# Substitutions in a nanobody designed against ribosomal protein uS8

The target was small ribosomal subunit protein uS8: MVMTDPIADYLTRIRNANMAKHDSVEIPASNIKKSISEILKREGFIRDYEVADDNKQGVIKVFLKYGPNGERVISGLKRISKPGLRNYVSAEDLPKVLNGLGIAIVSTSAGVITDKEARQKNVGGEVVAYVW

The starting nanobody, numbered sequentially rather than by an antibody scheme, was: QWQLVESGGGLVQAGGSLRLSCTASGRIFSTDYMGWYRQTAGNEREWVAFIKSLGLLRYADSVKGRFTISRDNAKNTVYLQMNSLKPEDTAVYYCARLRPRPDGVTYYVYWGQGTPVTVSS

Predicted complex (target, then binder):
């Protein structure tokens, strides 16, 4: 069976591992998943990620982040734009997740970036996901 | 009833420091963001700094590098250390608790009474 939404699969694997309080989760790699992982690291939602060669497309290992009492840093992840239901918005109409405390991941002509970065660059794009 | 009690505001000269504290009367959930907004006369409240667990801190661009938010779970208290204060930091600072809803966009917000901060030149 062919995967119909690889980004939704990425988010679901992270969500499930985060709920189970696993240290890490492995996900089949792609360029957009690497870009999302870089945003999550940069924005403080994950500790780190690594890309490993498996003689195929590669594997991303995402290292999840918890507070000292096991508190989950990621509270939620939501897939926004899907195949057949694209969510394209202008720079001025980009959403603020929790008034800016969370992030929206946006696919733009300037790359895969956060809503804040997209507003700063004055570019619109496809809203891929929310994270908070 | 659930309350947020701020303290630490006051008058300070430019370049000085203040430390705000905010104590919650009830339990703070790990999914909640705790922090501060500020408001000048005639303007909307603006987001300043927020903390969700020890691993996720958020700062407005205007305060990055000068303000530090921290949390003492044993005291149910969040602190805002404000260094290198500027006259433009003059505002009423409101402690806030934001509880996210599942849609990732909307939230419940609970406000403190506000603590005035004045930075003189």
């Amino acid at each position: 069976m062919v995967m119909t939404d690889p980004i939704a699969d990425y988010l679901t694997r992270i969500r499930n591992a985060n709920m189970a309080k696993h240290d890490s989760v492995e996900i089949p790699a792609s360029n957009i998943k690497k870009s999302i992982s870089e945003i999550l690291k940069r924005e403080g939602f994950i500790r780190d990620y690594e890309v490993a060669d498996d003689n195929k497309q590669g594997v991303i290992k995402v290292f999840l982040k918890y507070g000292p009492n096991g508190e989950r840093v990621i509270s939620g992840l939501k897939r926004i734009s899907k195949p057949g239901l694209r969510n394209y918005v202008s720079a001025e109409d980009l959403p603020k997740v929790l008034n800016g405390l969370g992030i929206a991941i946006v696919s733009t002509s300037a790359g895969v970036i956060t809503d804040k970065e997209a507003r700063q660059k004055n570019v619109g794009g496809e809203v891929v996901a929310y994270v908070w | 009833q659930w309350q947020l009690v701020e303290s630490g505001g006051g008058l300070v000269q430019a370049g000085g420091s203040l430390r705000l504290s905010c104590t919650a009367s009830g339990r703070i959930f790990s999914t909640d963001y705790m922090g501060w907004y500020r408001q000048t006369a005639g303007n909307e409240r603006e987001w300043v700094a927020f903390i969700k667990s020890l691993g996720l801190l958020r700062y407005a661009d205007s305060v990055k590098g000068r303000f530090t938010i921290s949390r003492d779970n044993a005291k149910n208290t969040v602190y805002l250390q404000m260094n290198s204060l500027k006259p433009e930091d003059t505002a009423v600072y409101y402690c806030a608790r934001l509880r996210p809803r599942p849609d990732g966009v909307t939230y419940y917000v609970y406000w403190g009474q506000g603590t005035p901060v004045t930075v003189s030149s």

All structures and effects described here came from computation, and none was measured in an experiment.

## p.Tyr33Ser and p.Asp103Pro

The first design paired p.Tyr33Ser in CDR1 with p.Asp103Pro in CDR3 and was predicted to diminish binding sharply against the starting nanobody, our initial reference. Tyr33 had rested on the target's Leu98 and Leu101, whereas Asp103 had only grazed the surface. The new complex could not be modelled reliably. Losing the ring over two leucines was a plausible cause, but proline might also have distorted CDR3.

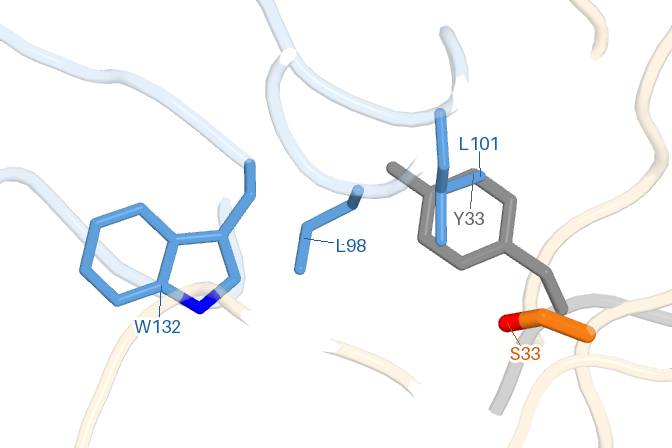
The p.Tyr33Ser substitution, with the old side chain in gray, the new one in orange, and target Leu98, Leu101 and Trp132 in blue. These views use one predicted model apiece and draw its polar contacts as dashes; only those that persist from model to model count as bonds in the text.

## p.Pro102Leu and p.Gly104Phe

Next came p.Pro102Leu with p.Gly104Phe, and the predicted effect was strongly negative. Both original CDR3 residues had brushed the target's Trp132, and Gly104 also lay near its Val97 and Leu98. No trustworthy binding geometry emerged. Proline and glycine often shape turns, so their bulky replacements may have disturbed the loop.

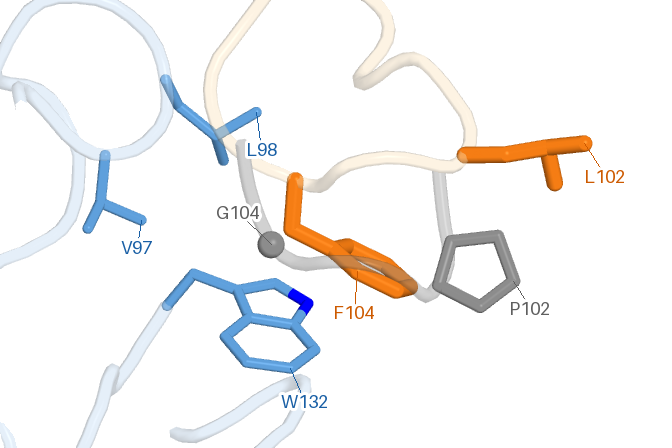
Substitutions p.Pro102Leu and p.Gly104Phe beside target Val97, Leu98 and Trp132.

## p.Phe50Asn

On its own, p.Phe50Asn in CDR2 was predicted to destabilize the complex severely. Phe50 had leaned on the target's Leu101, and with asparagine the nanobody could not be placed with confidence. A small polar amide was presumably a poor partner for that hydrophobic side chain.

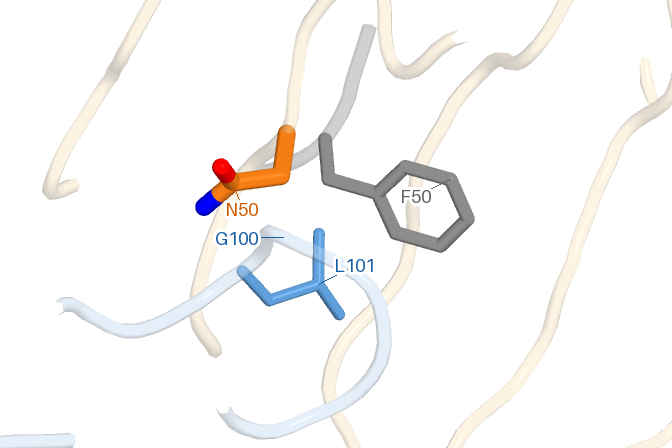
The p.Phe50Asn site with target Gly100 and Leu101.

## p.Leu54Gly

Farther along CDR2, p.Leu54Gly was predicted to boost binding greatly, and this design became the reference. Leucine had sat against the target's Pro68, while glycine only skimmed its Tyr66, Gly67, Glu71 and Val73.

The hydrogen bonds shifted too. Binder Trp47 gained one to the backbone of target Asn99, binder Lys52 traded the backbone of target Trp132 for that of Arg72, and binder Gly55 lost its bond to target Lys65. Removing the side chain may have let the nanobody settle into a better fit.

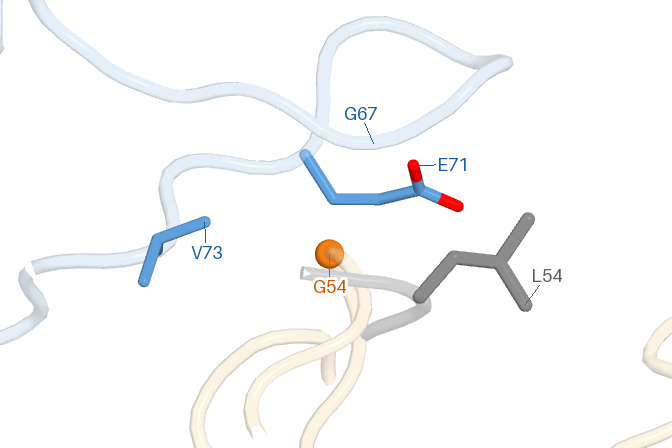
The p.Leu54Gly site near target Gly67, Glu71 and Val73, with the old binder laid onto the new pose.

## p.Tyr33Ile

Back in CDR1, p.Tyr33Ile was computed to be highly unfavorable. Tyrosine had spanned the target's Leu98 and Leu101, but isoleucine reached only Leu101. The newly gained hydrogen bonds from binder Trp47 and Lys52 also disappeared. Hydrophobicity alone seemed insufficient here, where covering both leucines probably took a broad aromatic ring.

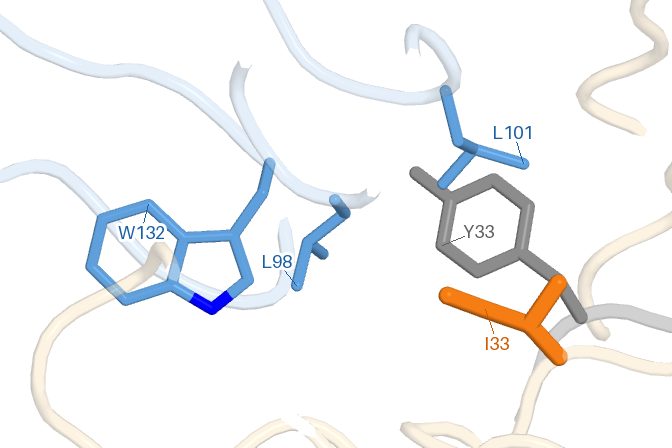
Substitution p.Tyr33Ile facing target Leu98, Leu101 and Trp132.

## p.Ser53Ala and p.Leu98Val

Combining p.Ser53Ala in CDR2 with p.Leu98Val in the binder's CDR3 left predicted binding essentially unchanged, so the reference stood. Alanine lay against target Glu71 as serine had, suggesting that the hydroxyl mattered little in this setting. Valine made firmer contact with target Leu101, while binder Tyr33 lost its packing against target Leu98.

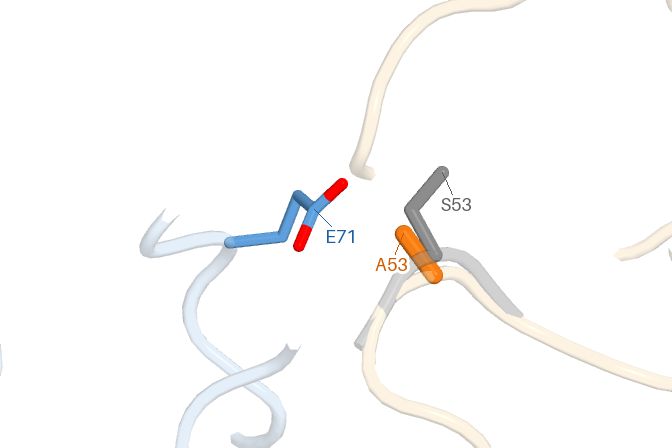
The p.Ser53Ala site next to target Glu71.

## p.Lys52Trp and p.Leu56Thr

The CDR2 pair p.Lys52Trp and p.Leu56Thr was predicted to impair binding heavily. Lys52 had hydrogen-bonded to the target's Ser75 and the backbone of its Arg72 and Val73, and Leu56 had covered its Gly44, Phe45 and Val73. Without a dependable model of the new complex, crowding by tryptophan could not be told apart from lost packing by the shorter threonine.

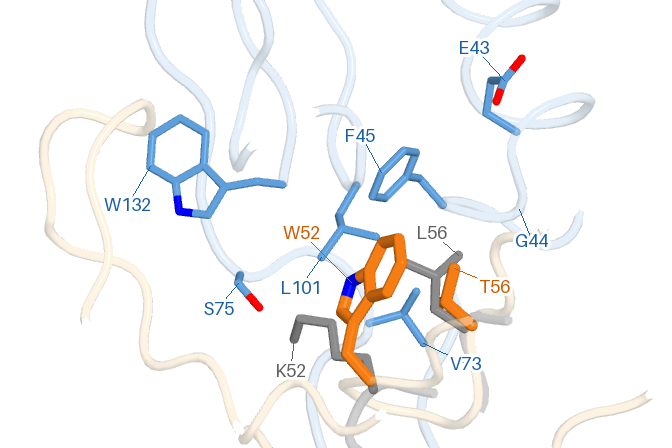
Substitutions p.Lys52Trp and p.Leu56Thr among target residues including Gly44, Phe45, Val73 and Ser75.

## p.Asp103Tyr

For p.Asp103Tyr, the predicted effect was large and negative. Aspartate had made only glancing contact with the target's Lys78, Tyr130 and Trp132, and the tyrosine variant found no convincing placement. Such light contacts did not explain the loss, although attraction to Lys78 or a role in loop shape was conceivable.

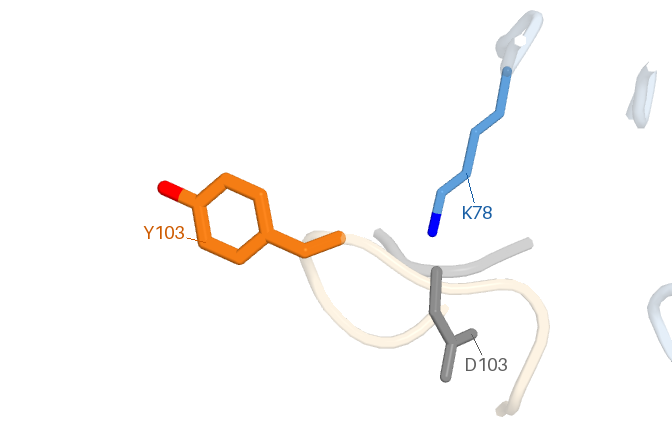
The p.Asp103Tyr site with target Lys78.

## p.Thr106Gly

Also in CDR3, p.Thr106Gly was predicted to diminish binding. Both threonine and glycine scarcely reached target Leu98, and the binder's own Leu98 gained packing against target Leu101, so the contacts offered no clear reason. Perhaps the branched threonine had helped to restrain the loop.

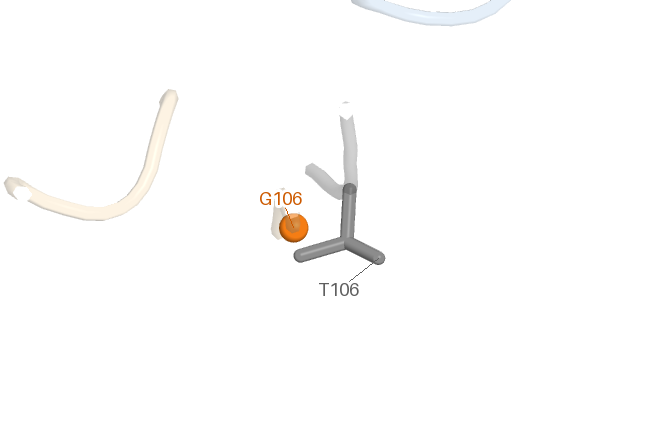
The p.Thr106Gly site, with no target residue close enough to be drawn.

## p.Val105Trp and p.Thr106Trp

Adjacent tryptophans, from p.Val105Trp and p.Thr106Trp, were predicted to destabilize the complex greatly. Valine had met the target's Tyr130, and Trp105 added its Pro95, Lys96 and Val97, while position 106 stayed at the fringe of target Leu98. The wider contact did not account for the outcome, which may have reflected the strain of accommodating so much bulk.

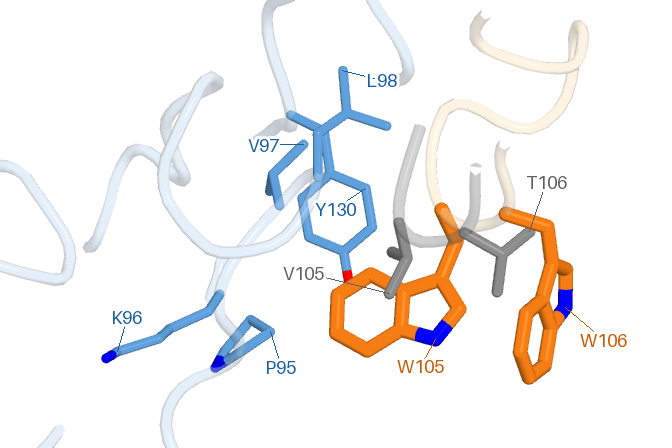
Substitutions p.Val105Trp and p.Thr106Trp near target Pro95, Lys96, Val97, Leu98 and Tyr130.

## p.Phe50Tyr

Adding a hydroxyl through p.Phe50Tyr was computed to be very unfavorable. The ring still met target Leu101, but binder Arg58 no longer packed there, and binder Trp47 and Lys52 lost their bonds to the backbone of target Asn99 and Arg72. Taken with the asparagine result, this suggested that position 50 tolerated polar groups poorly.

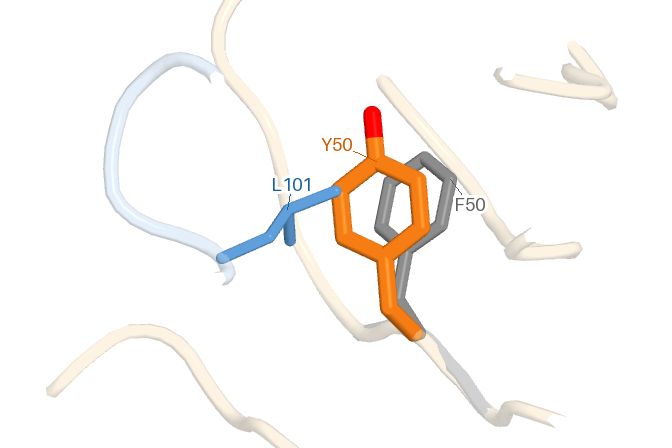
Substitution p.Phe50Tyr against target Leu101.

## p.Arg101Gly and p.Val105Leu

Together, p.Arg101Gly and p.Val105Leu were predicted to improve binding, and both joined Gly54 in the reference. Binder position 101 remained at the edge of target Trp132, and Leu105 rested on target Tyr130 as valine had.

What changed lay nearby. Binder Gly104 formed a backbone-to-backbone hydrogen bond with target Leu98, and the binder's Leu98 packed against the target's Leu98 and Leu101. CDR3 appeared to have seated more closely, though neither substitution could be credited alone.

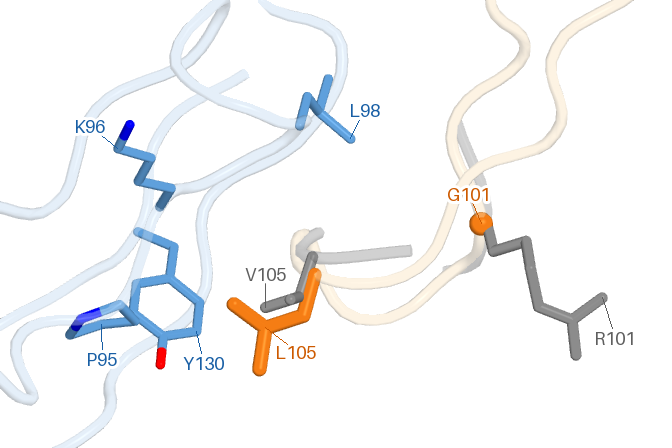
Substitutions p.Arg101Gly and p.Val105Leu with target Pro95, Lys96, Leu98 and Tyr130.

## p.Gly54Tyr and p.Leu56Gln

A design carrying p.Gly54Tyr and p.Leu56Gln was predicted to impair binding severely. Tyr54 pressed against the target's Gly67 and Pro68, and Gln56 kept target Phe45 and Val73 but lost Gly44. Binder Gly55 regained its bond to target Lys65, and binder Lys52 lost its bond to target Arg72, echoing the arrangement with Leu54. Bulk at 54 may have pushed the loop back, although polarity at 56 could also have contributed.

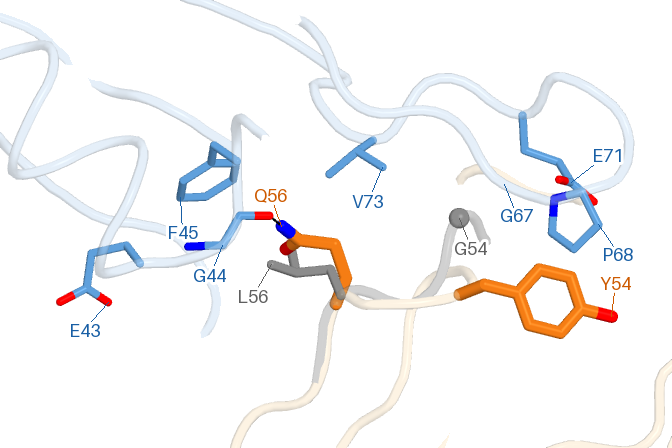
Substitutions p.Gly54Tyr and p.Leu56Gln amid target residues including Gly44, Phe45, Gly67, Pro68 and Val73.

## p.Tyr33Trp and p.Lys52Leu

The combination of p.Tyr33Trp and p.Lys52Leu was predicted to stabilize the complex and was carried forward as the reference. Tryptophan kept the target's Leu98 and Leu101 and extended to its Trp132. Leu52 gave up the lysine's hydrogen bonds and only brushed target Leu101, and binder Leu98 lost its packing.

Meanwhile, binder Ser30 gained a hydrogen bond to target Glu71, and binder Ser53 one to the backbone of target Arg72. The larger ring and new bonds plausibly outweighed the losses, but the substitutions were not tested separately.

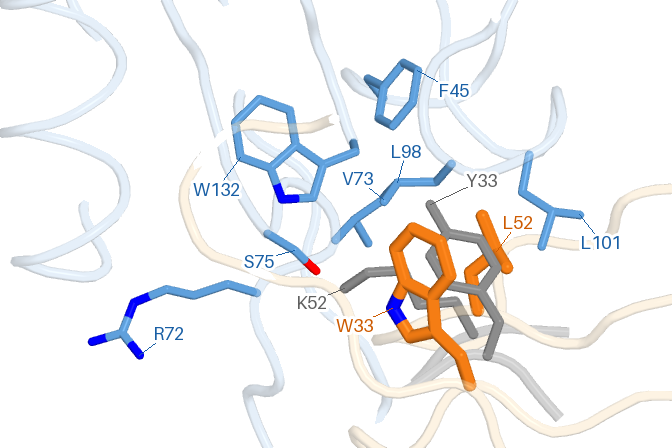
Substitutions p.Tyr33Trp and p.Lys52Leu with target residues including Arg72, Ser75, Leu98, Leu101 and Trp132.

## p.Ser53Asp and p.Gly104Ala

With p.Ser53Asp and p.Gly104Ala, the predicted effect was negative. Aspartate lost the serine's bond to target Arg72 and brought a negative charge close to target Glu71. Ala104 kept its backbone bond and touched target Trp132, but binder Trp33 lost its packing on target Leu98 and Trp132, and binder Ser30 its bond to Glu71. Charge repulsion, crowding by the methyl group, or both could have been responsible.

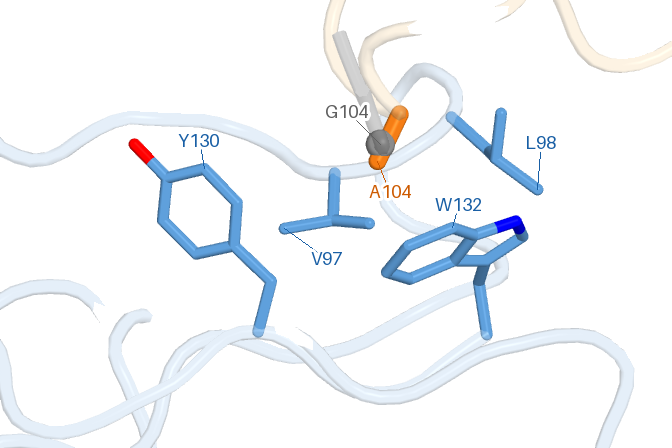
The p.Gly104Ala site beside target Val97, Leu98, Tyr130 and Trp132.

## p.Ser30Tyr

In CDR1, p.Ser30Tyr was computed to be roughly neutral and was not retained. Tyrosine gave up the hydrogen bond to target Glu71 but lay against both Glu71 and its neighbor Asn69. The added packing may have offset the missing bond.

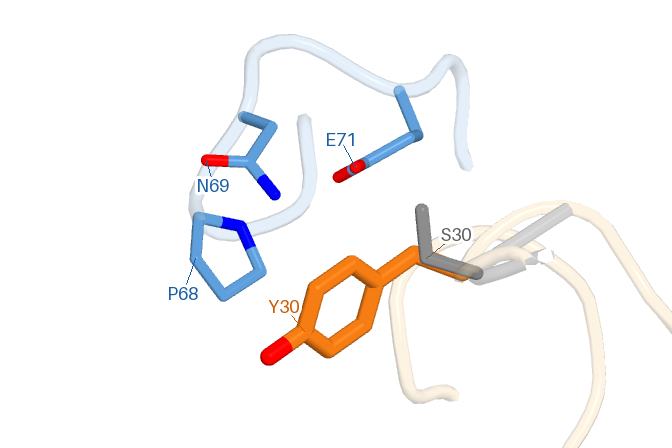
Substitution p.Ser30Tyr near target Pro68, Asn69 and Glu71.

## p.Arg58Phe and p.Gly104Ile

Pairing p.Arg58Phe with p.Gly104Ile was predicted to diminish binding drastically. Arg58 in CDR2 had formed a salt bridge with target Glu43 and hydrogen bonds to the backbone of target Glu43 and Leu101, whereas phenylalanine kept only the packing on Leu101. Ile104 met target Tyr130 and Trp132 but lost the backbone bond to target Leu98, and binder Pro100 came away from Trp132. At both sites polar bonds were lost, and either loss might have been costly.

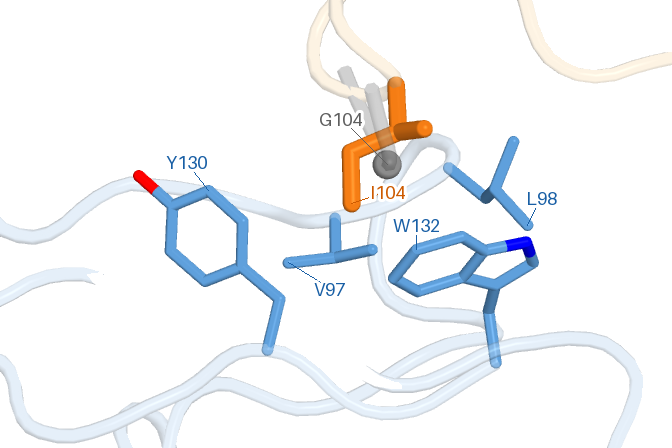
The p.Gly104Ile site with target Val97, Leu98, Tyr130 and Trp132.

## p.Tyr33Trp, p.Lys52Leu, p.Leu54Gly, p.Arg101Gly and p.Val105Leu

The best design overall carried these five substitutions. Its interface was modelled with confidence, and it was predicted to bind far better than the starting nanobody.

Its sequence was: QWQLVESGGGLVQAGGSLRLSCTASGRIFSTDWMGWYRQTAGNEREWVAFILSGGLLRYADSVKGRFTISRDNAKNTVYLQMNSLKPEDTAVYYCARLRPGPDGLTYYVYWGQGTPVTVSS

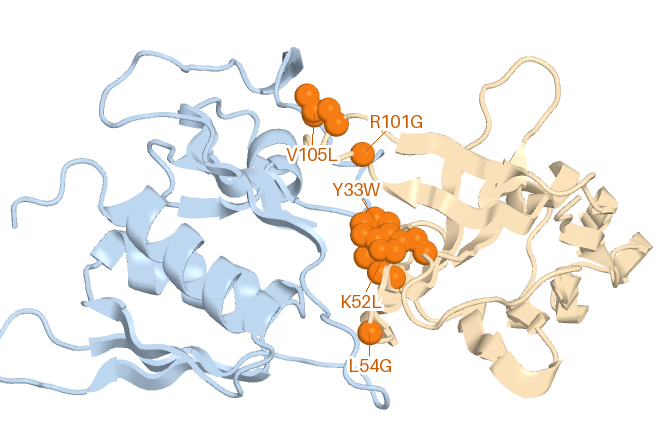
The whole final complex, with the target in pale blue, the binder in pale orange, and side chains that differ from the start as orange spheres.

So what did uS8 want from a binder? The predictions favored hydrophobic cover for the target loop bearing Leu98 and Leu101. The binder supplied it with a broad aromatic ring at 33 and phenylalanine at 50, supported by Trp47, Pro100 and Tyr107, while its framework Tyr37 and Trp47 hydrogen-bonded to target Asn99. Judging from paired substitutions, the predictions also favored leucine at 56 over target Phe45 and Val73, and arginine at 58 opposite target Glu43.

In the binder's loops, they favored glycine at 54 and keeping Asp103, Thr106 and probably Gly104, whose backbone bonded to target Leu98. Leu105, on target Tyr130, was favorable alongside Gly101, as was Leu52 alongside Trp33, while position 30 accepted serine or tyrosine. The changes to avoid were polar groups at 50, loss of the ring at 33 and bulk at 54, and, less certainly, a negative charge beside target Glu71 or large side chains crowded into the tip of CDR3.